User: The target is a DUF6415 family natural product biosynthesis protein from Streptomyces, possibly just one domain of it.

Target sequence: MTVHTVLGDRAAYPRYEEVEELVLCLRGHIMLLIPEVETLACAQPKDDLCRTLALAGIAEARRKLRGDTGTGLASAVLHAQQLARACQALLLHHKRLTA

Starting minibinder: ESSRERARRLYRRLLEEHGLSEEELYEEAGEDEGEEGRERAFRHVMFTLARASPDISSKELALLQAYLALPTGVSESAYAEVSLEVEEYVRRRR

Structure prediction before any mutation:
């Protein structure tokens, strides 16, 4: 889900406080997903393709979590988008590791 | 047999069955450099293979995408975005 989708039916940009709440929510989801995906990945053989890609995705998600919102609305929206993409990637890795 | 060997066998089978040349496939993807170019190449290759393989299963598609992501050098976000786009395409055509 993108920040734009959350706003729905208007062309107005979100308020900073709304983006901050979204960032916190995304960070929470990512933090919960990382250990779950890591456990699933490490249950696979060391040469498994899906394991390799999932561990790389976890590393990227951790890097994104170390970033900050920055100052201003545009910076906050960009950070939220980066976190959303990281969450999406972790969900894909989870799906592929459980299939 | 490893997932890499299964993926390689699937990839070669799809190329052979559909008369696809790996050389032509990547030539059509273009010569763009950088992350955008690698993403475009990965997207092109994956959609071409998906269009050619109407009966590809979800597991086969995932395996193929994982196998081809490494040599194309796509970023993590590009891998995920393209993978989801191709999965949606395959789902909708059924």

Reply: All structures and binding outcomes here are computed predictions, and none has been measured.

User: The binder's Arg93, in helix 5, has no steady contact with the target. Would alanine in its place help or hurt?

Reply: Neither, really, by prediction. Alanine makes no contact either, and the starting design stays.

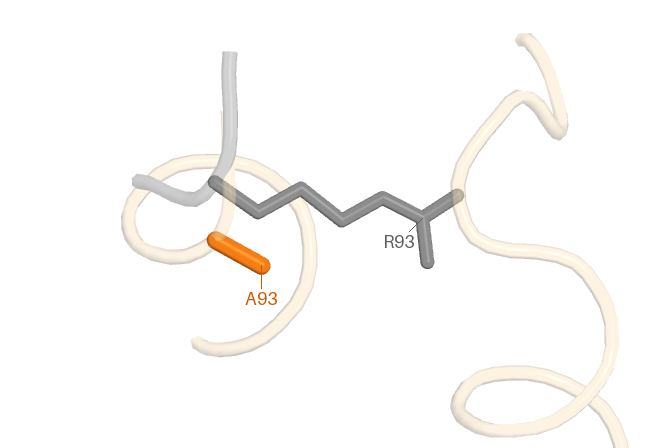
Alanine in place of Arg93, with no target residue close enough to draw; close-ups show old side chains gray, new ones orange and target residues blue. Only one of the repeated predictions is pictured each time, with dashes for its possible hydrogen bonds; some don't hold up in repeat predictions, and the text doesn't count them.

User: In binder helix 4, Leu63 grazes the target's Leu49 and Ala69 grazes its Leu53. Is binding lower or higher with phenylalanine in place of Leu63 and glycine in place of Ala69?

Reply: Far lower, as modelled, so both are dropped. No reliable bound arrangement emerges. The ring may crowd its neighbours, or glycine may loosen the helix.

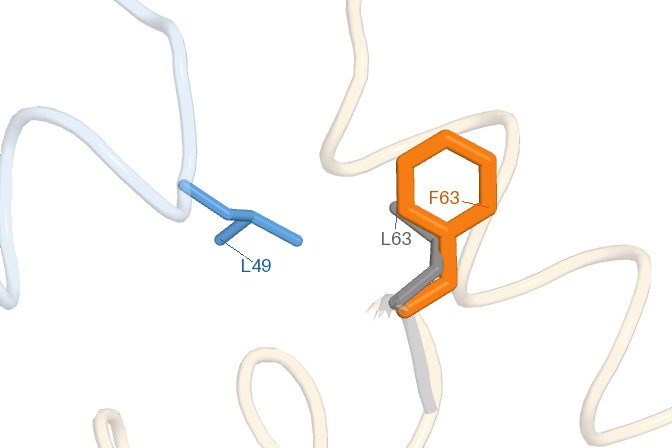
Phenylalanine in place of Leu63, overlaid on the earlier pose near target Leu49.

User: Predict the consequence of proline in place of Glu1 and glutamine in place of Ser3. The binder's Glu1 is off the interface, while Ser3, in helix 1, hydrogen-bonds to target Asp48 and the Leu49 backbone.

Reply: Probably stronger engagement, making this the best design so far. Gln3 keeps those bonds and also rests against Leu49, while Pro1 makes no contact. The binder's Glu76 shifts from target Glu60 toward Ala56. Glutamine's longer reach may help, though neither swap is tested alone.

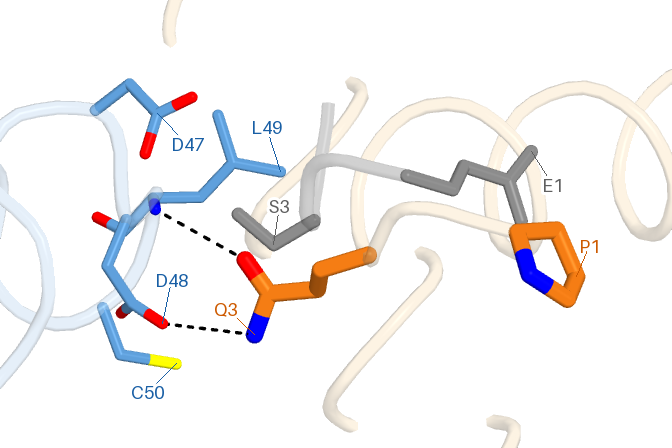
Glutamine in place of Ser3 and proline in place of Glu1, with target Asp47 through Cys50.

User: Are threonine in place of Ser58, isoleucine in place of Ala62 and aspartate in place of Glu87 harmful or helpful? In helix 4, Ser58 makes no contact and Ala62 sits against target Arg96. Glu87, in helix 5, forms salt bridges with target Lys95 and Arg96.

Reply: Harmful, by prediction, so none is kept. Thr58 makes no contact and Ile62 still meets Arg96, but Asp87 pairs only with Arg96, and the binder's Ser83 loses its hydrogen bond to that arginine. The shorter acid may cost something here, as may the bulkier isoleucine.

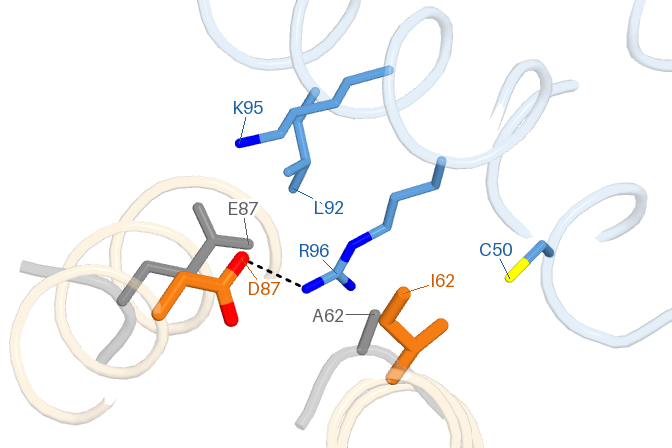
Aspartate in place of Glu87 and isoleucine in place of Ala62, with target Cys50, Leu92, Lys95 and Arg96.

User: Does glutamine in place of Glu76 push affinity up or down? This helix 5 residue lies against target Ala56, Gly57 and His93, and hydrogen-bonds to the histidine.

Reply: Up, in the model, and this becomes the best design so far. Gln76 keeps the His93 bond, reaches target Leu53 and gains a backbone hydrogen bond to Glu60. The binder's Ser77 also bonds to Glu60, and its Leu70 meets Leu53, though Ser83's bond to Arg96 is absent. Removing a negative charge near Glu60 probably relieves repulsion.

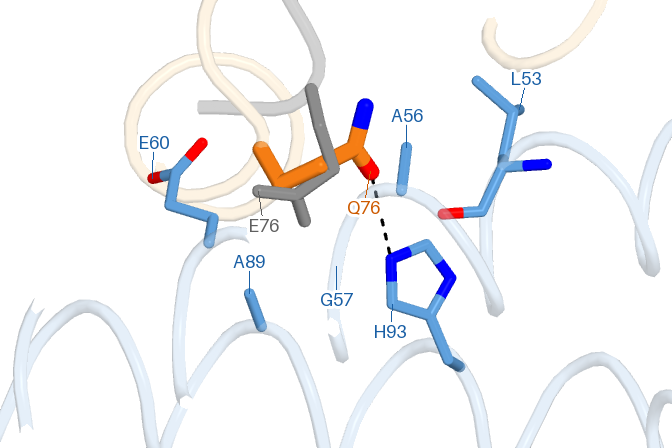
Glutamine in place of Glu76, with target Leu53, Ala56, Gly57, Glu60, Ala89 and His93.

User: Keep, cut or indifferent: methionine in place of Ser75, leucine in place of Gln76 and histidine in place of Ala80? Loop residue Ser75 brushes target Glu60, Gln76 bonds to Glu60 and His93, and Ala80, in helix 5, nestles against target Gln88, Ala89 and Leu92.

Reply: Cut; predicted binding worsens sharply, with no dependable docking. Leucine's side chain cannot hydrogen-bond to His93, and histidine may not fit where alanine sat, but the three swaps cannot be separated.

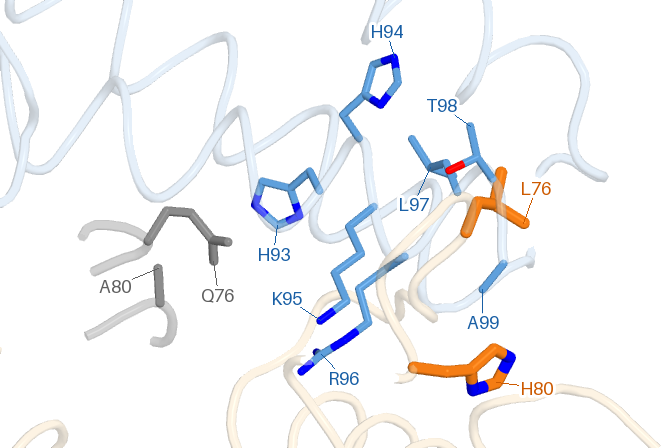
Leucine in place of Gln76 and histidine in place of Ala80, overlaid on the earlier pose, with target His93 through Ala99.

User: Would threonine in place of Ser77 help or hurt? This helix 5 serine hydrogen-bonds to target Glu60 and Lys64 and touches Arg85.

Reply: Neither is predicted, so serine stays. Thr77 keeps the Arg85 contact but loses the hydrogen bonds. New packing, of binder Arg4 on target Leu49 and binder Gln76 on Glu60, may compensate.

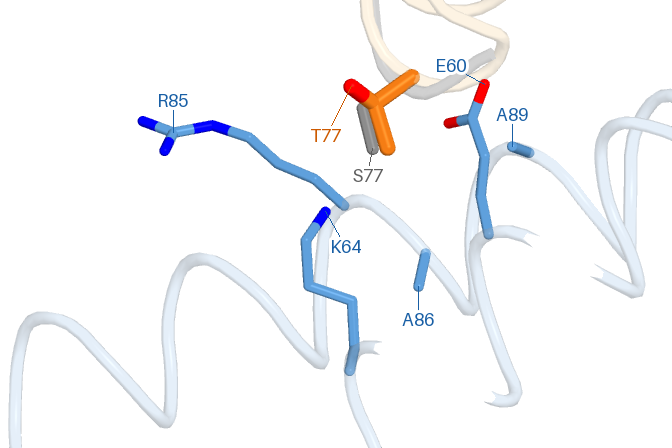
Threonine in place of Ser77, with target Glu60, Lys64, Arg85, Ala86 and Ala89.

User: Is binding lower or higher with that same swap plus threonine in place of Ala62, which touches target Arg96?

Reply: Essentially the same, as computed, and neither is adopted. Thr62 still meets Arg96, and Thr77 again touches only Arg85. Both sites seem to have room for a small branched residue.

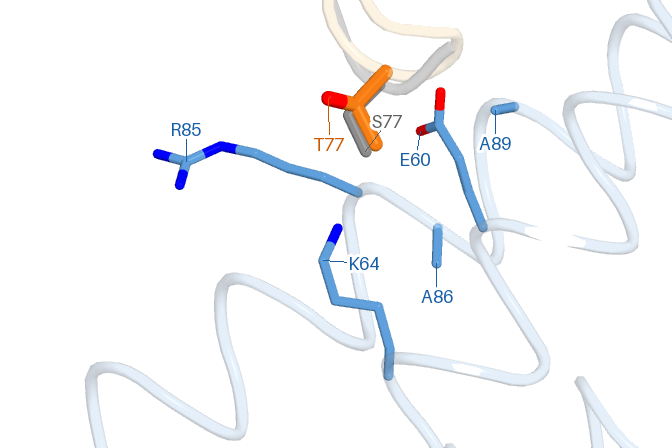
Threonine in place of Ser77 in the paired variant, with target Glu60, Lys64 and Arg85.

User: Predict the consequence of methionine in place of Phe47, a helix 3 residue with no steady target contact.

Reply: Probably weaker engagement, so phenylalanine stays. Met47 makes no contact either, yet binder Ala69 and Gln76 leave target Leu53, and Ser77 loses its backbone bond to Glu60. The ring may brace the binding helices from within the fold.

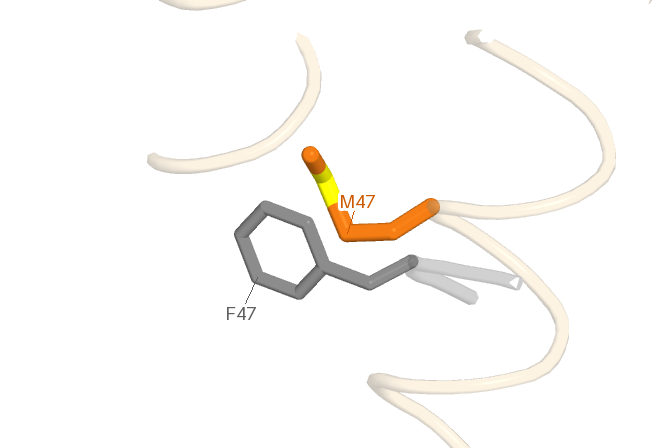
Methionine in place of Phe47, with no target residue close enough to draw.

User: Is phenylalanine in place of Ala80 harmful or helpful? The alanine faces target Gln88, Ala89 and Leu92.

Reply: Very harmful, by prediction, and it is discarded. The model finds no convincing complex. This swap acts alone, suggesting that the helices approach too closely here to admit a ring.

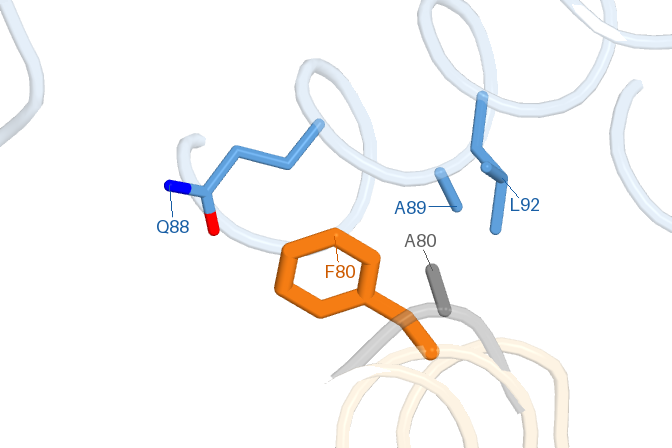
Phenylalanine in place of Ala80, with target Gln88, Ala89 and Leu92.

User: Does affinity go up or down with serine in place of Gly34, valine in place of Leu68 and serine in place of Gln76? Gly34, in a loop, and Leu68, in helix 4, make no contact. Gln76 lies along target Leu53, Ala56 and Gly57 and bonds to Glu60 and His93.

Reply: Up, as predicted, giving a new best design so far. Ser76 sheds the packing but keeps its hydrogen bonds, while Ser34 and Val68 stay off the interface. Binder Arg4 meets target Leu49 and binder Glu81 meets Arg85, although Tyr79 loses its bond to target Arg96. An uncharged polar residue seems sufficient at 76, but the gain belongs to the set.

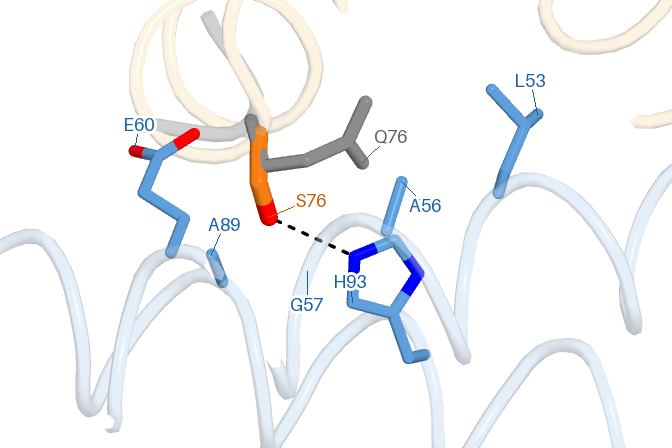
Serine in place of Gln76, with target Leu53, Ala56, Gly57, Glu60, Ala89 and His93.

User: Give me a call on aspartate in place of Arg12, threonine in place of Ser77 and aspartate in place of Glu87. Arg12, in helix 1, makes no contact, Ser77 bonds to target Glu60 and Lys64, and Glu87 now pairs only with target Arg96.

Reply: Indifferent; predicted binding is flat, and none carries forward. Asp12 makes no contact, Thr77 bonds to Glu60 and touches Arg85, and Asp87 retains Arg96, to which Tyr79 bonds again. With no Lys95 bridge to lose, the shorter acid may matter little.

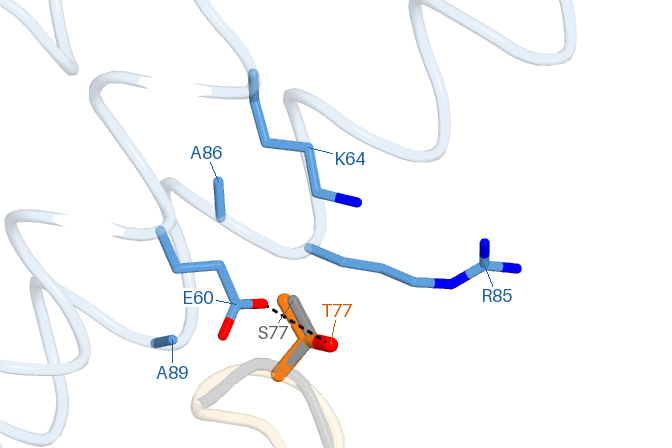
Threonine in place of Ser77 in the triple variant, with target Glu60, Lys64 and Arg85.

User: Would lysine in place of Glu39 and isoleucine in place of Met46 help or hurt? Both sit in helix 3, without target contacts.

Reply: Neither, in the model, so both are left out. The new residues also make no contact. Binder Glu81 loses its salt bridge to target Arg85, which suggests that pairing is dispensable.

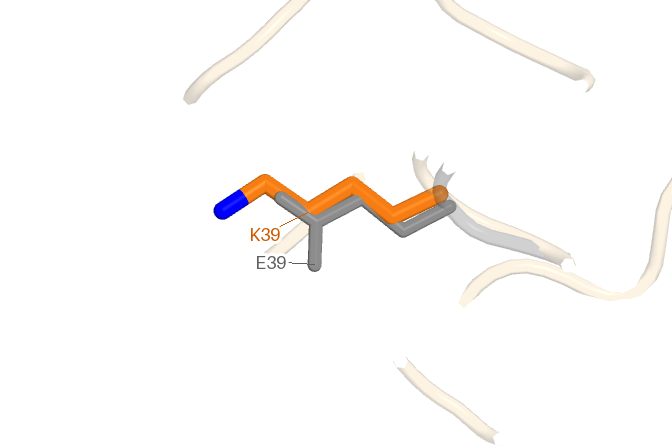
Lysine in place of Glu39, with no target residue close enough to draw.

User: Is binding lower or higher with only threonine in place of Ala62, beside target Arg96?

Reply: Essentially the same, by prediction, and alanine remains. Thr62 keeps that contact, and binder Gln3 regains a hydrogen bond to target Asp48 without evident benefit.

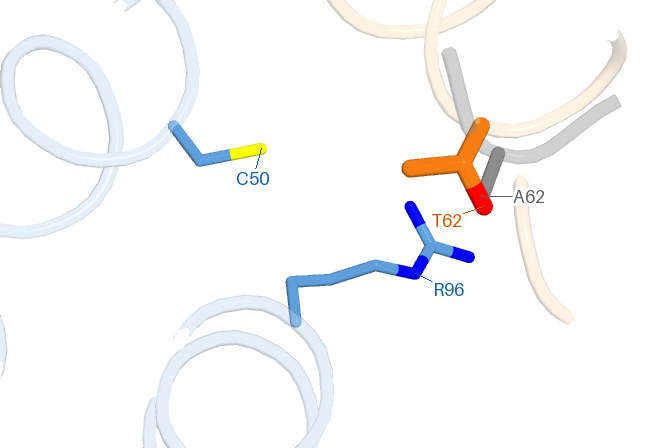
Threonine in place of Ala62, with target Cys50 and Arg96.

User: Predict the consequence of threonine in place of both Ala62 and Ser77 on this newer background. They contact target Arg96, and Glu60 and Lys64, respectively.

Reply: Probably no change in engagement, so neither is kept. Thr62 meets Arg96, while Thr77 retains the backbone bond to Glu60 and trades its other bonds for Arg85 packing, apparently an even exchange.

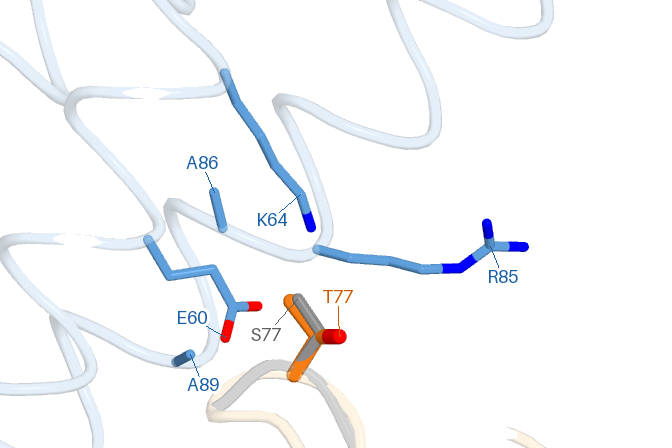
Threonine in place of Ser77 on the newer background, with target Glu60, Lys64 and Arg85.

User: Are glutamate in place of Gln3, histidine in place of Ala80 and alanine in place of Glu81 harmful or helpful? Gln3 bonds to the target's Leu49 backbone, Ala80 touches its Ala89 and Leu92, and Glu81 pairs with its Arg85.

Reply: Severely harmful, as modelled, and all are dropped. The binder has no credible placement. Crowding at 80 is a plausible cause, given the phenylalanine result, but Glu3 also brings negative charge near target Asp47 and Asp48, and Ala81 cannot form a salt bridge.

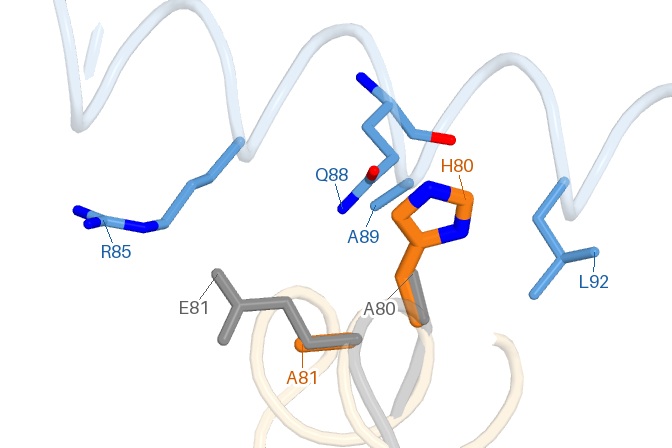
Histidine in place of Ala80 and alanine in place of Glu81, overlaid on the earlier pose, with target Arg85, Gln88, Ala89 and Leu92.

User: Which design comes out best, and what does this target want?

Reply: The best carries Pro1, Gln3, Ser34, Val68 and Ser76. It is predicted to bind far better than the start, with a confidently modelled interface.

Final sequence: PSQRERARRLYRRLLEEHGLSEEELYEEAGEDESEEGRERAFRHVMFTLARASPDISSKELALLQAYVALPTGVSSSAYAEVSLEVEEYVRRRR

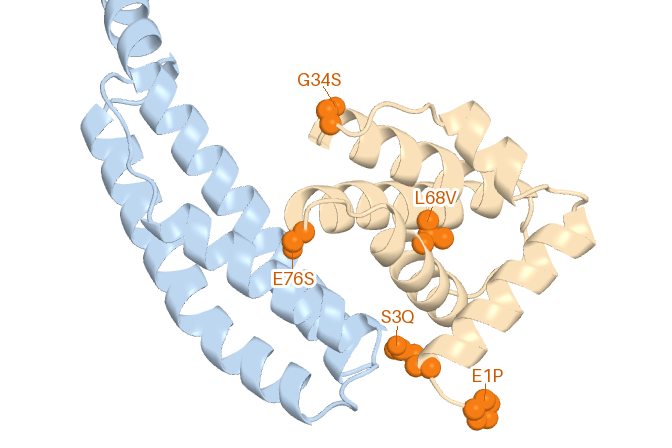
The final complex, with the target pale blue, the binder pale orange and side chains that differ from the start as orange spheres.

The predictions favor a nonpolar face, with binder Ala66, Tyr67, Ala69, Leu70 and Tyr79 covering target Leu49, Thr52, Leu53 and Leu92. Polar contacts surround it: binder Gln3 and Arg4 bond to the target backbone at Leu49 and Asp47, while binder Gln65 and an acid at 87 hold Arg96.

They also favor an uncharged hydrogen-bonder, serine or glutamine, at binder position 76, between target Glu60 and His93, and little alanine at 80 against Ala89 and Leu92. Threonine is tolerated at 62 and 77 without gain. They disfavor negative charge at 76, rings at 80, pairing phenylalanine at 63 with glycine at 69, and giving up the binder's Phe47 for methionine, even though it has no steady contact with the target.